# A nanobody against FtsQ, change by change

The surface this nanobody covers on FtsQ, a cell division protein from Hymenobacteraceae, consists mostly of β-strands and their neighboring loops. The strands display leucine, alanine, proline and histidine side chains, interspersed with and bordered by polar and charged groups.

Target sequence: MLTRNGVQPLIGTKKGEIDLKRLEMRIKSHKFVREAQVSRDLEGNINVFIQQNRPIARVLSATKDVYLDEEGNQLPLSQLYTAHVIPVTIDAALTSGTKTFFQDSVGVPYLHLLKFIEKDPFWGAQLAHMHIDGKGKVSFLTQVGDQQIEIGKPARFEEKLRKLFIFYREVLPVTGWEKYSRLNVEYKDQIICE

Starting nanobody: EVQLLESGGGEVQPGGSLRLSCAASGFTISGYFMSWYRQAPGKQREWVSVIRTPPQILYAESVKGRFTISRDNAKNTLYLQMSSLRAEDTAVYYCTSIPRSGGLGPGGGGYWGQGTLVTVKP

Backbone model:
């Protein structure tokens, strides 16, 4: 379970013979731990504060898959834990092969889109794969309805996805969820359906 | 044991065609997004195409209109039909499954094949 700040104090554990420095170093060695602090209060209780790197996407790139955290850092995959996050592919024509893409000015808008998707209960469940093409345009493949969604560049993605959500709620139940295979919401005030 | 085994690579002249196959064993591909990647000598591995269902197919810009991805779930096999081949298509081609929601394969990642070499003579 992830907290808002990734910090979670350990409740009220009374200390025996505990080496706080060793405990802190063991916690910090975990791949998803960004920061850890271990302290003893005046009552002898051990307090543990943990700040976590939270994965929001899985980038399927050049040499290996990596997780992406909410700050755009790449995290290695874990054999002990598998995060439930959207996979992302990027056309080779778009990137010059740097692993800092999601921290650069070009890539930051895509990070913001991924953070939005991860928090949104509907889109987080419906969007099964995100692709960024060579022109920087975003496509999604859906979990239900066998659809491809095209949003263009990430600018105004909240508006685009809100428009599409209304379409899902008001139109697809009437026409059938599998009526259209391609939905384009790139342009203001329209949805192109095929 | 989980395996993806690519085949169908070989030498071809520019403008020629090849069909790659990827036979899966130890798991059923029908629940996965399946993908092709390639790695040319001295270059980074790059994504080529992904498929789940016929409407859910994407291609890299470099191969659009020339390559066709398909799958046969009954045979548990992924295909890549390549046409109008160019020298820059020379690479080792890899088949992979794309994990979704919890890393569906062992070790927290998707499965990868060992690759099949495609050589397009200049």
């Amino acid at each position: 379970m992830l907290t808002r700040n990734g910090v979670q104090p350990l409740i009220g554990t009374k200390k025996g013979e505990i080496d706080l420095k060793r405990l802190e170093m063991r916690i910090k060695s975990h791949k998803f731990v960004r920061e850890a602090q271990v302290s003893r209060d005046l009552e002898g209780n051990i307090n543990v504060f943990i700040q976590q790197n939270r994965p929001i996407a899985r980038v399927l790139s050049a040499t290996k898959d990596v997780y992406l955290d909410e700050e755009g850092n790449q995290l290695p995959l874990s054999q002990l834990y598998t995060a439930h996050v959207i996979p992302v592919t990027i056309d080779a024509a778009l990137t010059s092969g740097t692993k800092t893409f999601f921290q650069d000015s070009v890539g930051v808008p895509y990070l913001h889109l991924l953070k939005f998707i991860e928090k949104d209960p509907f889109w987080g469940a419906q969007l099964a794969h995100m692709h960024i093409d060579g022109k920087g345009k975003v496509s999604f493949l859906t979990q239900v309805g066998d659809q491809q969604i095209e949003i263009g560049k990430p600018a105004r993605f909240e508006e685009k996805l809100r428009k599409l959500f209304i379409f899902y709620r008001e139109v697809l139940p009437v026409t059938g969820w599998e009526k259209y295979s391609r939905l384009n919401v790139e342009y203001k005030d329209q949805i192109i359906c095929e | 044991e989980v395996q993806l085994l690519e085949s169908g690579g070989g030498e071809v002249q520019p403008g020629g065609s090849l069909r790659l196959s990827c036979a899966a064993s130890g798991f059923t591909i029908s629940g996965y997004f399946m993908s092709w990647y390639r790695q040319a000598p001295g270059k980074q591995r790059e994504w080529v195409s992904v498929i789940r269902t016929p409407p859910q197919i994407l291609y890299a810009e470099s191969v659009k209109g020339r390559f066709t991805i398909s799958r046969d779930n009954a045979k548990n096999t992924l295909y890549l039909q390549m046409s109008s081949l160019r020298a820059e298509d020379t690479a080792v081609y890899y088949c992979t499954s794309i994990p979704r929601s919890g890393g569906l394969g062992p070790g927290g990642g998707g499965y990868w094949g060992q690759g099949t070499l495609v050589t397009v003579k200049p």

Residues are numbered sequentially along each chain, without an antibody numbering scheme. All structures and binding outcomes here are computed, not measured. Each variant is compared with its parent, the best design up to that point.

## P99S

Carrying P99S, the binder forms a predicted interaction far stronger than the parent's. In CDR3, Pro99 rests against target Arg58, whereas Ser99 hydrogen-bonds to it through the backbone. Binder Gly108 loses its backbone bond to that arginine, and Gly110 gains one to target Asp65. Removing the proline ring plausibly lets the loop settle into a better shape. P99S is carried forward.

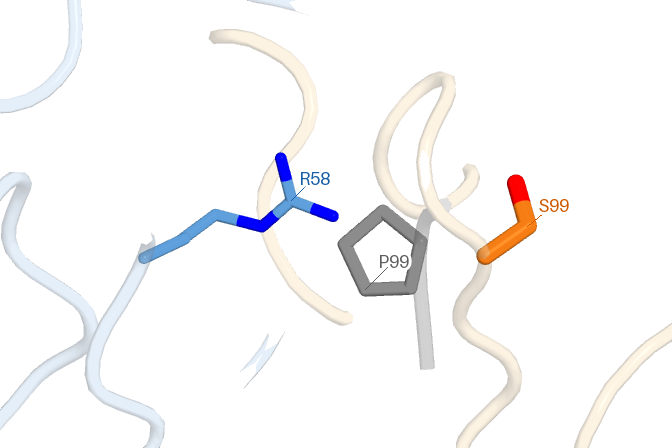
P99S beside target Arg58, with the old side chain gray, the new one orange and the target blue. Here and below, any dashes link polar atoms that lie close in one sampled model; the description keeps to bonds found in a majority of the models.

## R100L

The R100L variant is predicted to bind far less avidly than the parent. Arg100 in CDR3 pairs its backbone with that of target Val85, hydrogen-bonds to the backbone of Gly124 and Leu127, and lies against Ala128. Leucine only grazes target Ala128 and Gln143. Binder Ser99 and Gly110 also lose their bonds, although Gly102 gains one to target Arg58. The arginine appears to anchor the loop with donors that leucine lacks, and it stays.

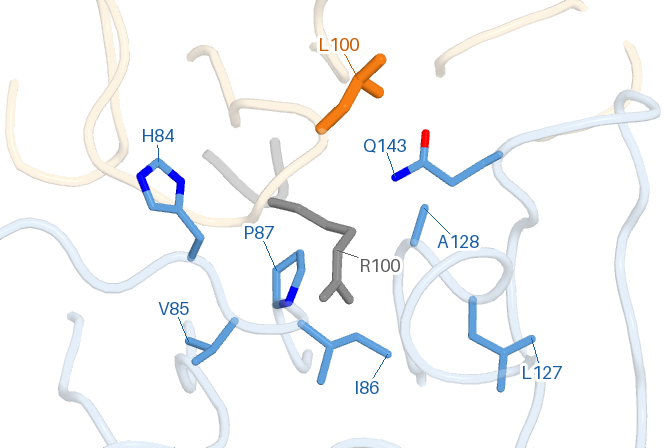
R100L among target Val85, Leu127, Ala128 and Gln143.

## G103E

Our model suggests that G103E hinders recognition of the target. Gly103 in CDR3 has no lasting contact, and glutamate merely brushes target Thr82, while binder Ser99 loses its bond to target Arg58. Glycine, which is retained, may permit a backbone shape that serves the rest of the loop.

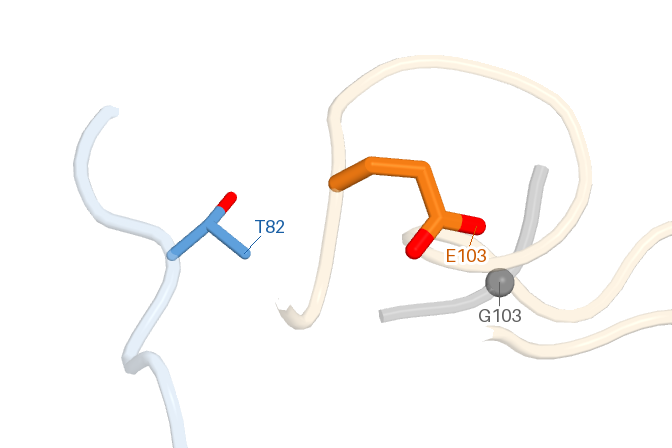
G103E near target Thr82, with the parent overlaid on the new pose.

## F33K

With F33K, the predicted interaction is far weaker than the parent's. Phe33 in CDR1 covers target Ala128, His129 and Leu141. The variant cannot be placed reliably on the target, so its contacts are unknown. A reasonable inference is that burying lysine's charge on this largely nonpolar patch is costly. The change is dropped.

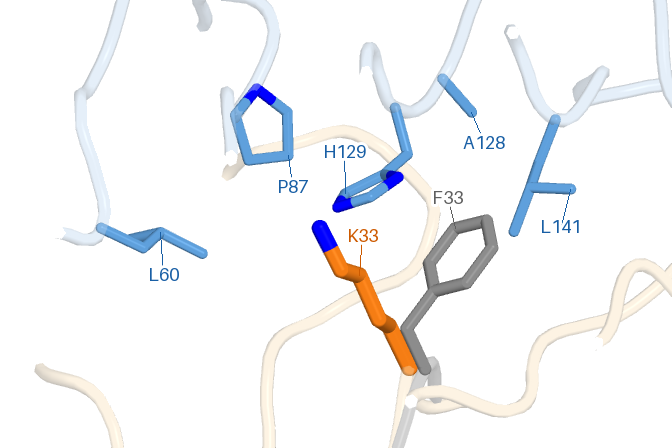
F33K overlaid on the parent's pose, near target Ala128, His129 and Leu141.

## P55R

The P55R variant is expected to bind more avidly than the parent. Pro55 in CDR2 touches target Ser181 and makes a backbone hydrogen bond to Gln148. Arginine keeps both, adding a salt bridge to target Asp146 and hydrogen bonds to the backbone of Glu178 and Tyr180. Binder Thr53 also gains a bond to target Asp146. The benefit could come from these contacts or from the removal of proline, which this comparison alone cannot separate. P55R joins the parent.

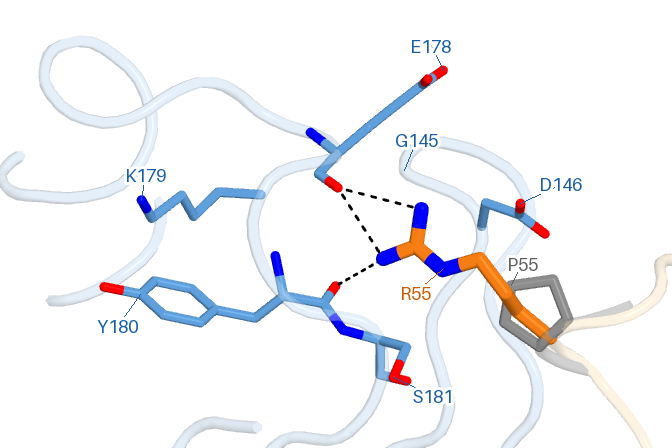
P55R beside target Asp146, Glu178, Tyr180 and Ser181.

## I98P and G107E

Our model suggests that I98P and G107E together impair recognition. In CDR3, Ile98 spans target Arg58, Leu60 and Pro87, while proline reaches only Leu60. Binder Gly107 skims the target loop from Leu77 to Thr82, and glutamate keeps just a faint contact with Thr82. Lost nonpolar packing is a plausible cause, but neither change is tested alone. Neither is kept.

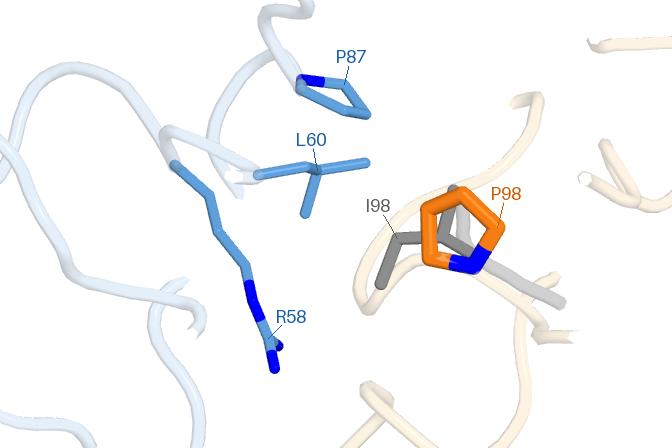
I98P against target Arg58, Leu60 and Pro87.

## V50W

Carrying V50W, the binder is predicted to hold the target far more weakly than the parent does. Val50 in CDR2 scarcely reaches target His129 and Leu141. Tryptophan presses against target Leu60, Thr89 and His129, and binder Arg52 gains a hydrogen bond to target Gln143. These added contacts do not explain the decline, though the large ring may crowd the interface. Valine stays.

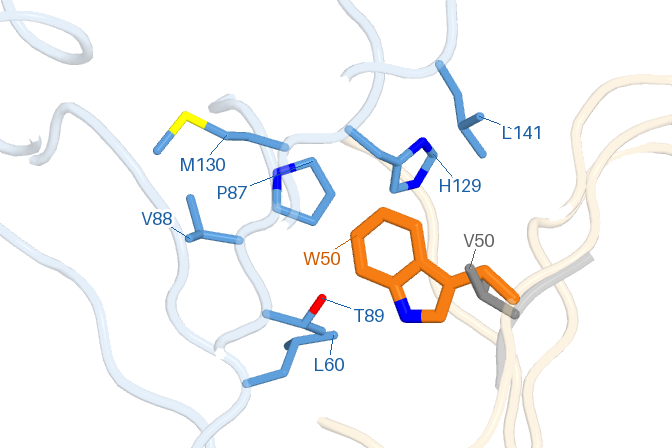
V50W among target Leu60, Thr89, His129 and Leu141.

## S101D

The S101D variant is expected to bind about as well as the parent. Ser101 in CDR3 lightly touches target Thr82 and His84, whereas aspartate rests on His84 and hydrogen-bonds to it. Meanwhile, a backbone bond to target Arg58 passes from binder Ser99 to Gly108. Gains and losses seem to balance, and the parent is unchanged.

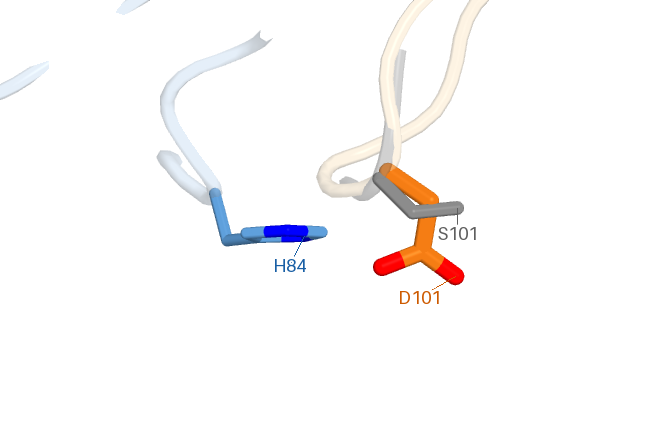
S101D beside target His84.

## I57M and G107I

Our model suggests that I57M with G107I greatly hinders recognition. Ile57 in CDR2 makes a backbone hydrogen bond to target Gln148, while methionine only brushes that residue and Leu141. Isoleucine at binder position 107 has no persistent contact. Binder Thr53, Arg55 and Ser99 also lose hydrogen bonds, despite new contacts from Arg52, Leu58 and Ser101. Both loops appear disturbed, but the cost cannot be assigned to either change. Both are dropped.

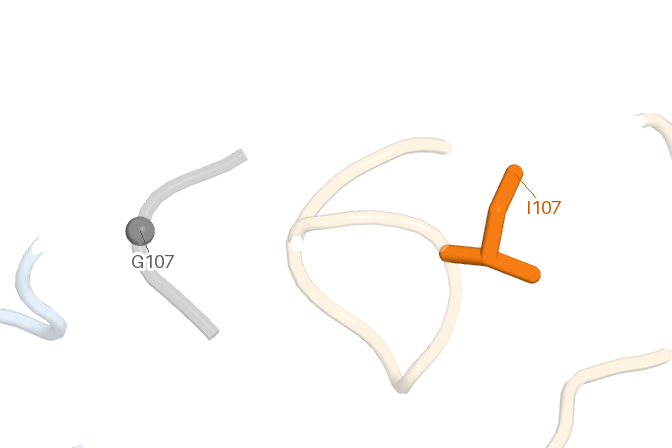
G107I with the parent overlaid on the new pose and no target residue close enough to draw.

## R55S

With R55S, the modelled interaction matches the parent's. Serine gives up the salt bridge to target Asp146 and the bonds to Glu178 and Tyr180. It keeps the backbone bond to target Gln148 and adds a hydrogen bond to the backbone of Asp146. Arginine's charge and reach thus appear dispensable, although it remains in the parent.

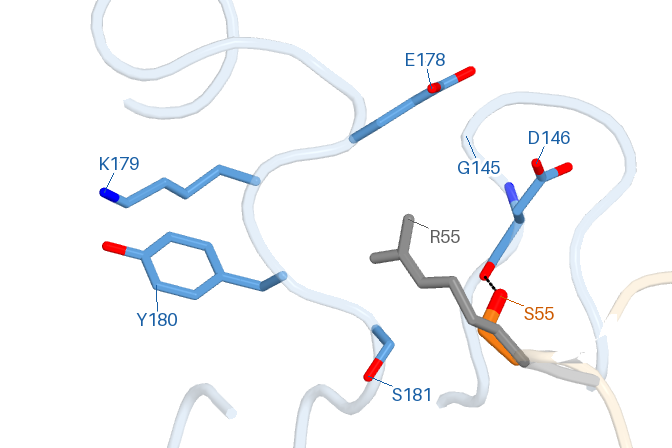
R55S near target Asp146, Glu178 and Tyr180.

## R55V

The R55V variant is expected to bind about as avidly as the parent. Valine lies against target Asp146 and Ser181 and preserves the backbone bond to Gln148, with none of arginine's side-chain bonds. Since charged, polar and nonpolar residues fare alike here, the earlier gain probably owes most to replacing proline. The parent stands.

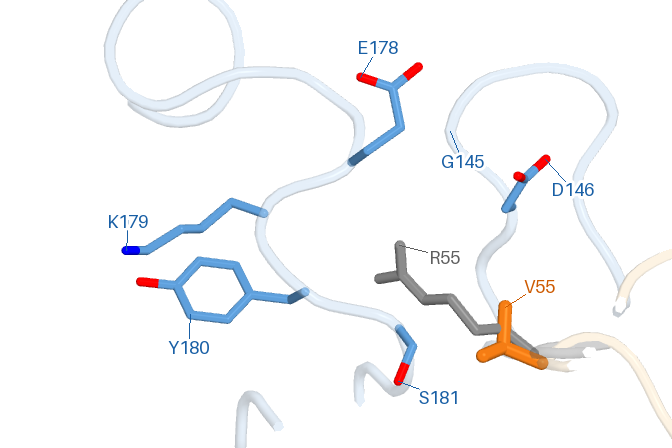
R55V beside target Asp146 and Ser181.

## V50Y

Our model suggests that V50Y severely impairs recognition. Tyrosine sits firmly on target His129 and Leu141, which valine hardly reaches, but binder Phe33 loses its contact with those same residues. Binder Glu46 also leaves target Ala92, while binder Arg52 gains a bond to target Gln143. Taken with tryptophan, this points to a site with too little room for an aromatic ring. Val50 is retained.

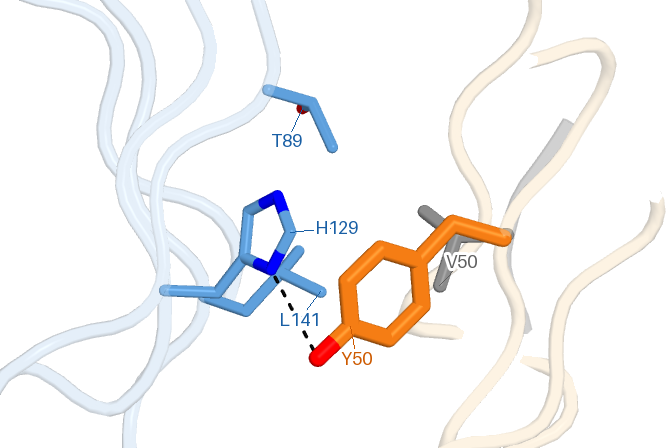
V50Y among target Thr89, His129 and Leu141.

## F33I and R55T

Carrying F33I and R55T, the binder forms a stronger predicted interaction than the parent. Ile33 keeps phenylalanine's contacts with target Ala128 and His129, but not Leu141. Thr55 trades arginine's side-chain bonds for one to the backbone of target Asp146, still engaging Gln148 and Ser181.

Nearby, binder Thr53 loses its bond to target Asp146, while binder Arg52 gains a salt bridge to it and both touches and hydrogen-bonds to target Gln143. A better-seated Arg52 may explain the improvement, though neither change is isolated. Both are carried forward.

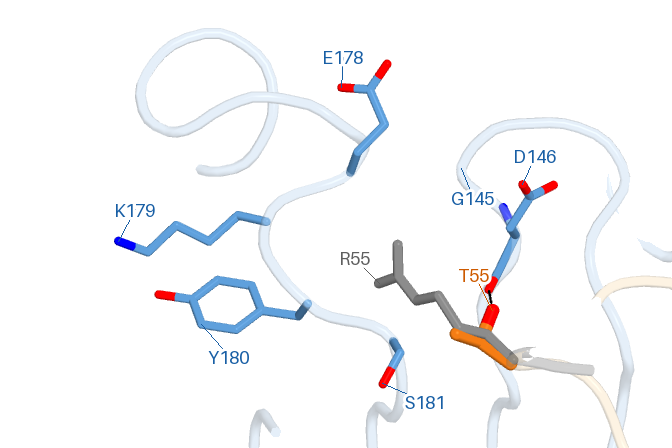
R55T beside target Asp146 and Ser181.

## R100Q

The R100Q variant is predicted to bind less avidly than the parent. Binder Arg100 hydrogen-bonds with target Arg58, Val85, Gly124 and Leu127, whereas glutamine makes only glancing contact with Ala128 and Gln143. As polar glutamine and nonpolar leucine both lose the network, the site seems to need arginine's length and guanidinium group. Arginine stays.

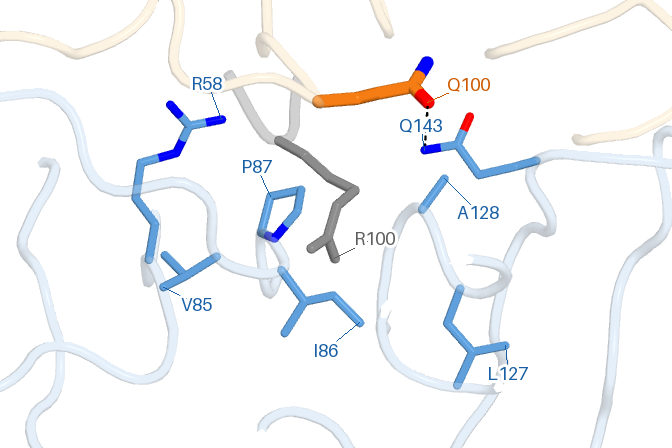
R100Q among target Arg58, Val85, Leu127, Ala128 and Gln143.

## Q56V

Our model suggests that Q56V weakens recognition. Gln56 in CDR2 lies along target Leu141, Asp146 and Gln147 and hydrogen-bonds to the backbone of Thr142 and Gln147. Valine touches target Gln147 and Gln148 but has no side-chain donor or acceptor, which probably accounts for the loss. Binder Ile33 also shifts its packing to target Leu141, and binder Arg52 loses a bond to target Gln143. The change is dropped.

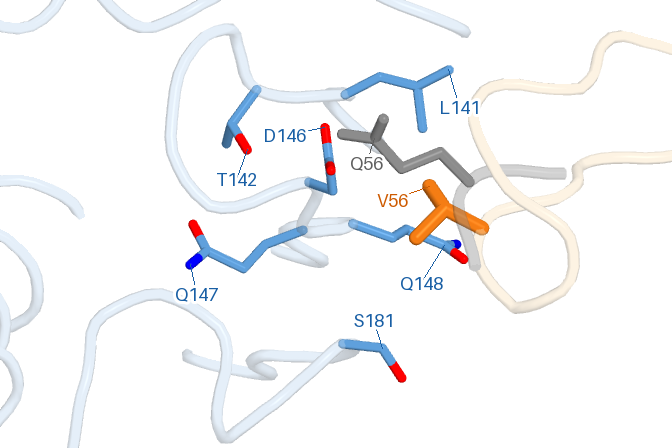
Q56V among target Leu141, Thr142, Gln147 and Gln148.

## G110M

With G110M, the computed interaction is weaker than the parent's. Gly110 in CDR3 bonds through its backbone to target Asp65. Methionine replaces this with packing against target Leu60 and Asp65, and binder Ser99 and Arg100 lose their backbone bonds to target Arg58. The added side chain apparently unsettles the loop, so the parent stands.

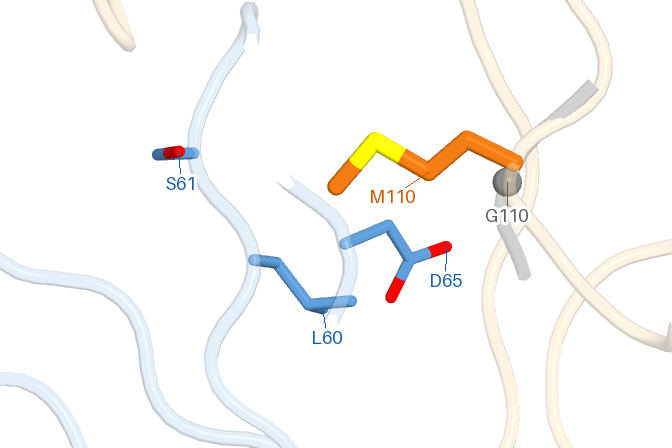
G110M beside target Leu60, Ser61 and Asp65.

## R52K

The R52K variant is predicted to bind about as well as the parent. Arg52 in CDR2 hydrogen-bonds to the backbone of target Thr142, engages Gln143 and forms a salt bridge with Asp146. Lysine keeps only the Thr142 bond. Binder Gln56 gains a bond to that threonine, and binder Glu61 comes against the like-charged target Asp91. The salt bridge therefore seems replaceable. Arg52 remains in the parent.

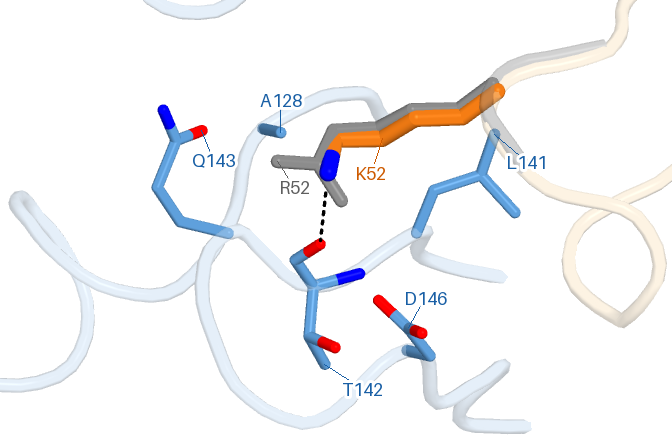
R52K near target Thr142, Gln143 and Asp146.

## R52I

Our model suggests that R52I greatly hinders recognition. Isoleucine rests on target Leu141 and makes none of arginine's polar contacts. The binder shifts, its Ile33, Glu46 and Thr53 leaving target Ala128, Ala92 and Asp146, respectively. Given that lysine is tolerated, this position probably needs a long, positive donor that reaches the backbone of target Thr142. The change is not kept.

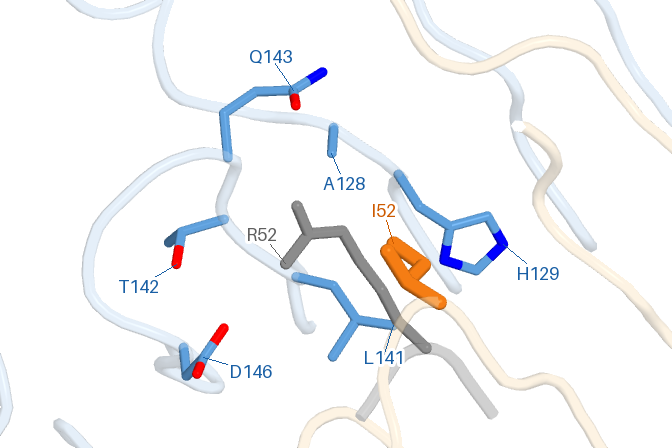
R52I among target Leu141, Thr142, Gln143 and Asp146.

## The design with F33I, P55T and P99S

The best design overall differs from the start by F33I, P55T and P99S. It is predicted to bind far better, and its interface is modelled with confidence.

Final nanobody: EVQLLESGGGEVQPGGSLRLSCAASGFTISGYIMSWYRQAPGKQREWVSVIRTPTQILYAESVKGRFTISRDNAKNTLYLQMSSLRAEDTAVYYCTSISRSGGLGPGGGGYWGQGTLVTVKP

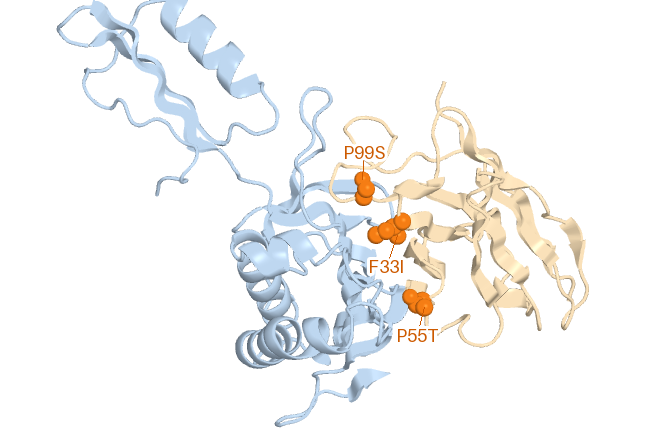
The final complex, with the target pale blue, the binder pale orange and the side chains changed from the start as orange spheres.

## What this surface favors

The predictions favor a binder that covers the target's strands with nonpolar side chains and hydrogen-bonds to the exposed backbone around them. On the binder, this means arginine at 100 for target Gly124 and Leu127, arginine or lysine at 52 for target Thr142, and glutamine at 56 for target Thr142 and Gln147. Binder position 33 suits a hydrophobic residue over target Ala128 and His129. Isoleucine at binder positions 57 and 98 also seems worth keeping, though that evidence comes from paired changes.

Loop shape appears to matter too. In the binder, the predictions prefer serine to proline at 99, retain glycine at 103 and 110, and accept varied replacements for proline at 55. They disfavor lysine at 33, aromatic bulk in place of Val50, and nonpolar replacements at 52, 56 or 100. Extra side-chain contact is not enough by itself, since several variants add it with no gain in predicted binding.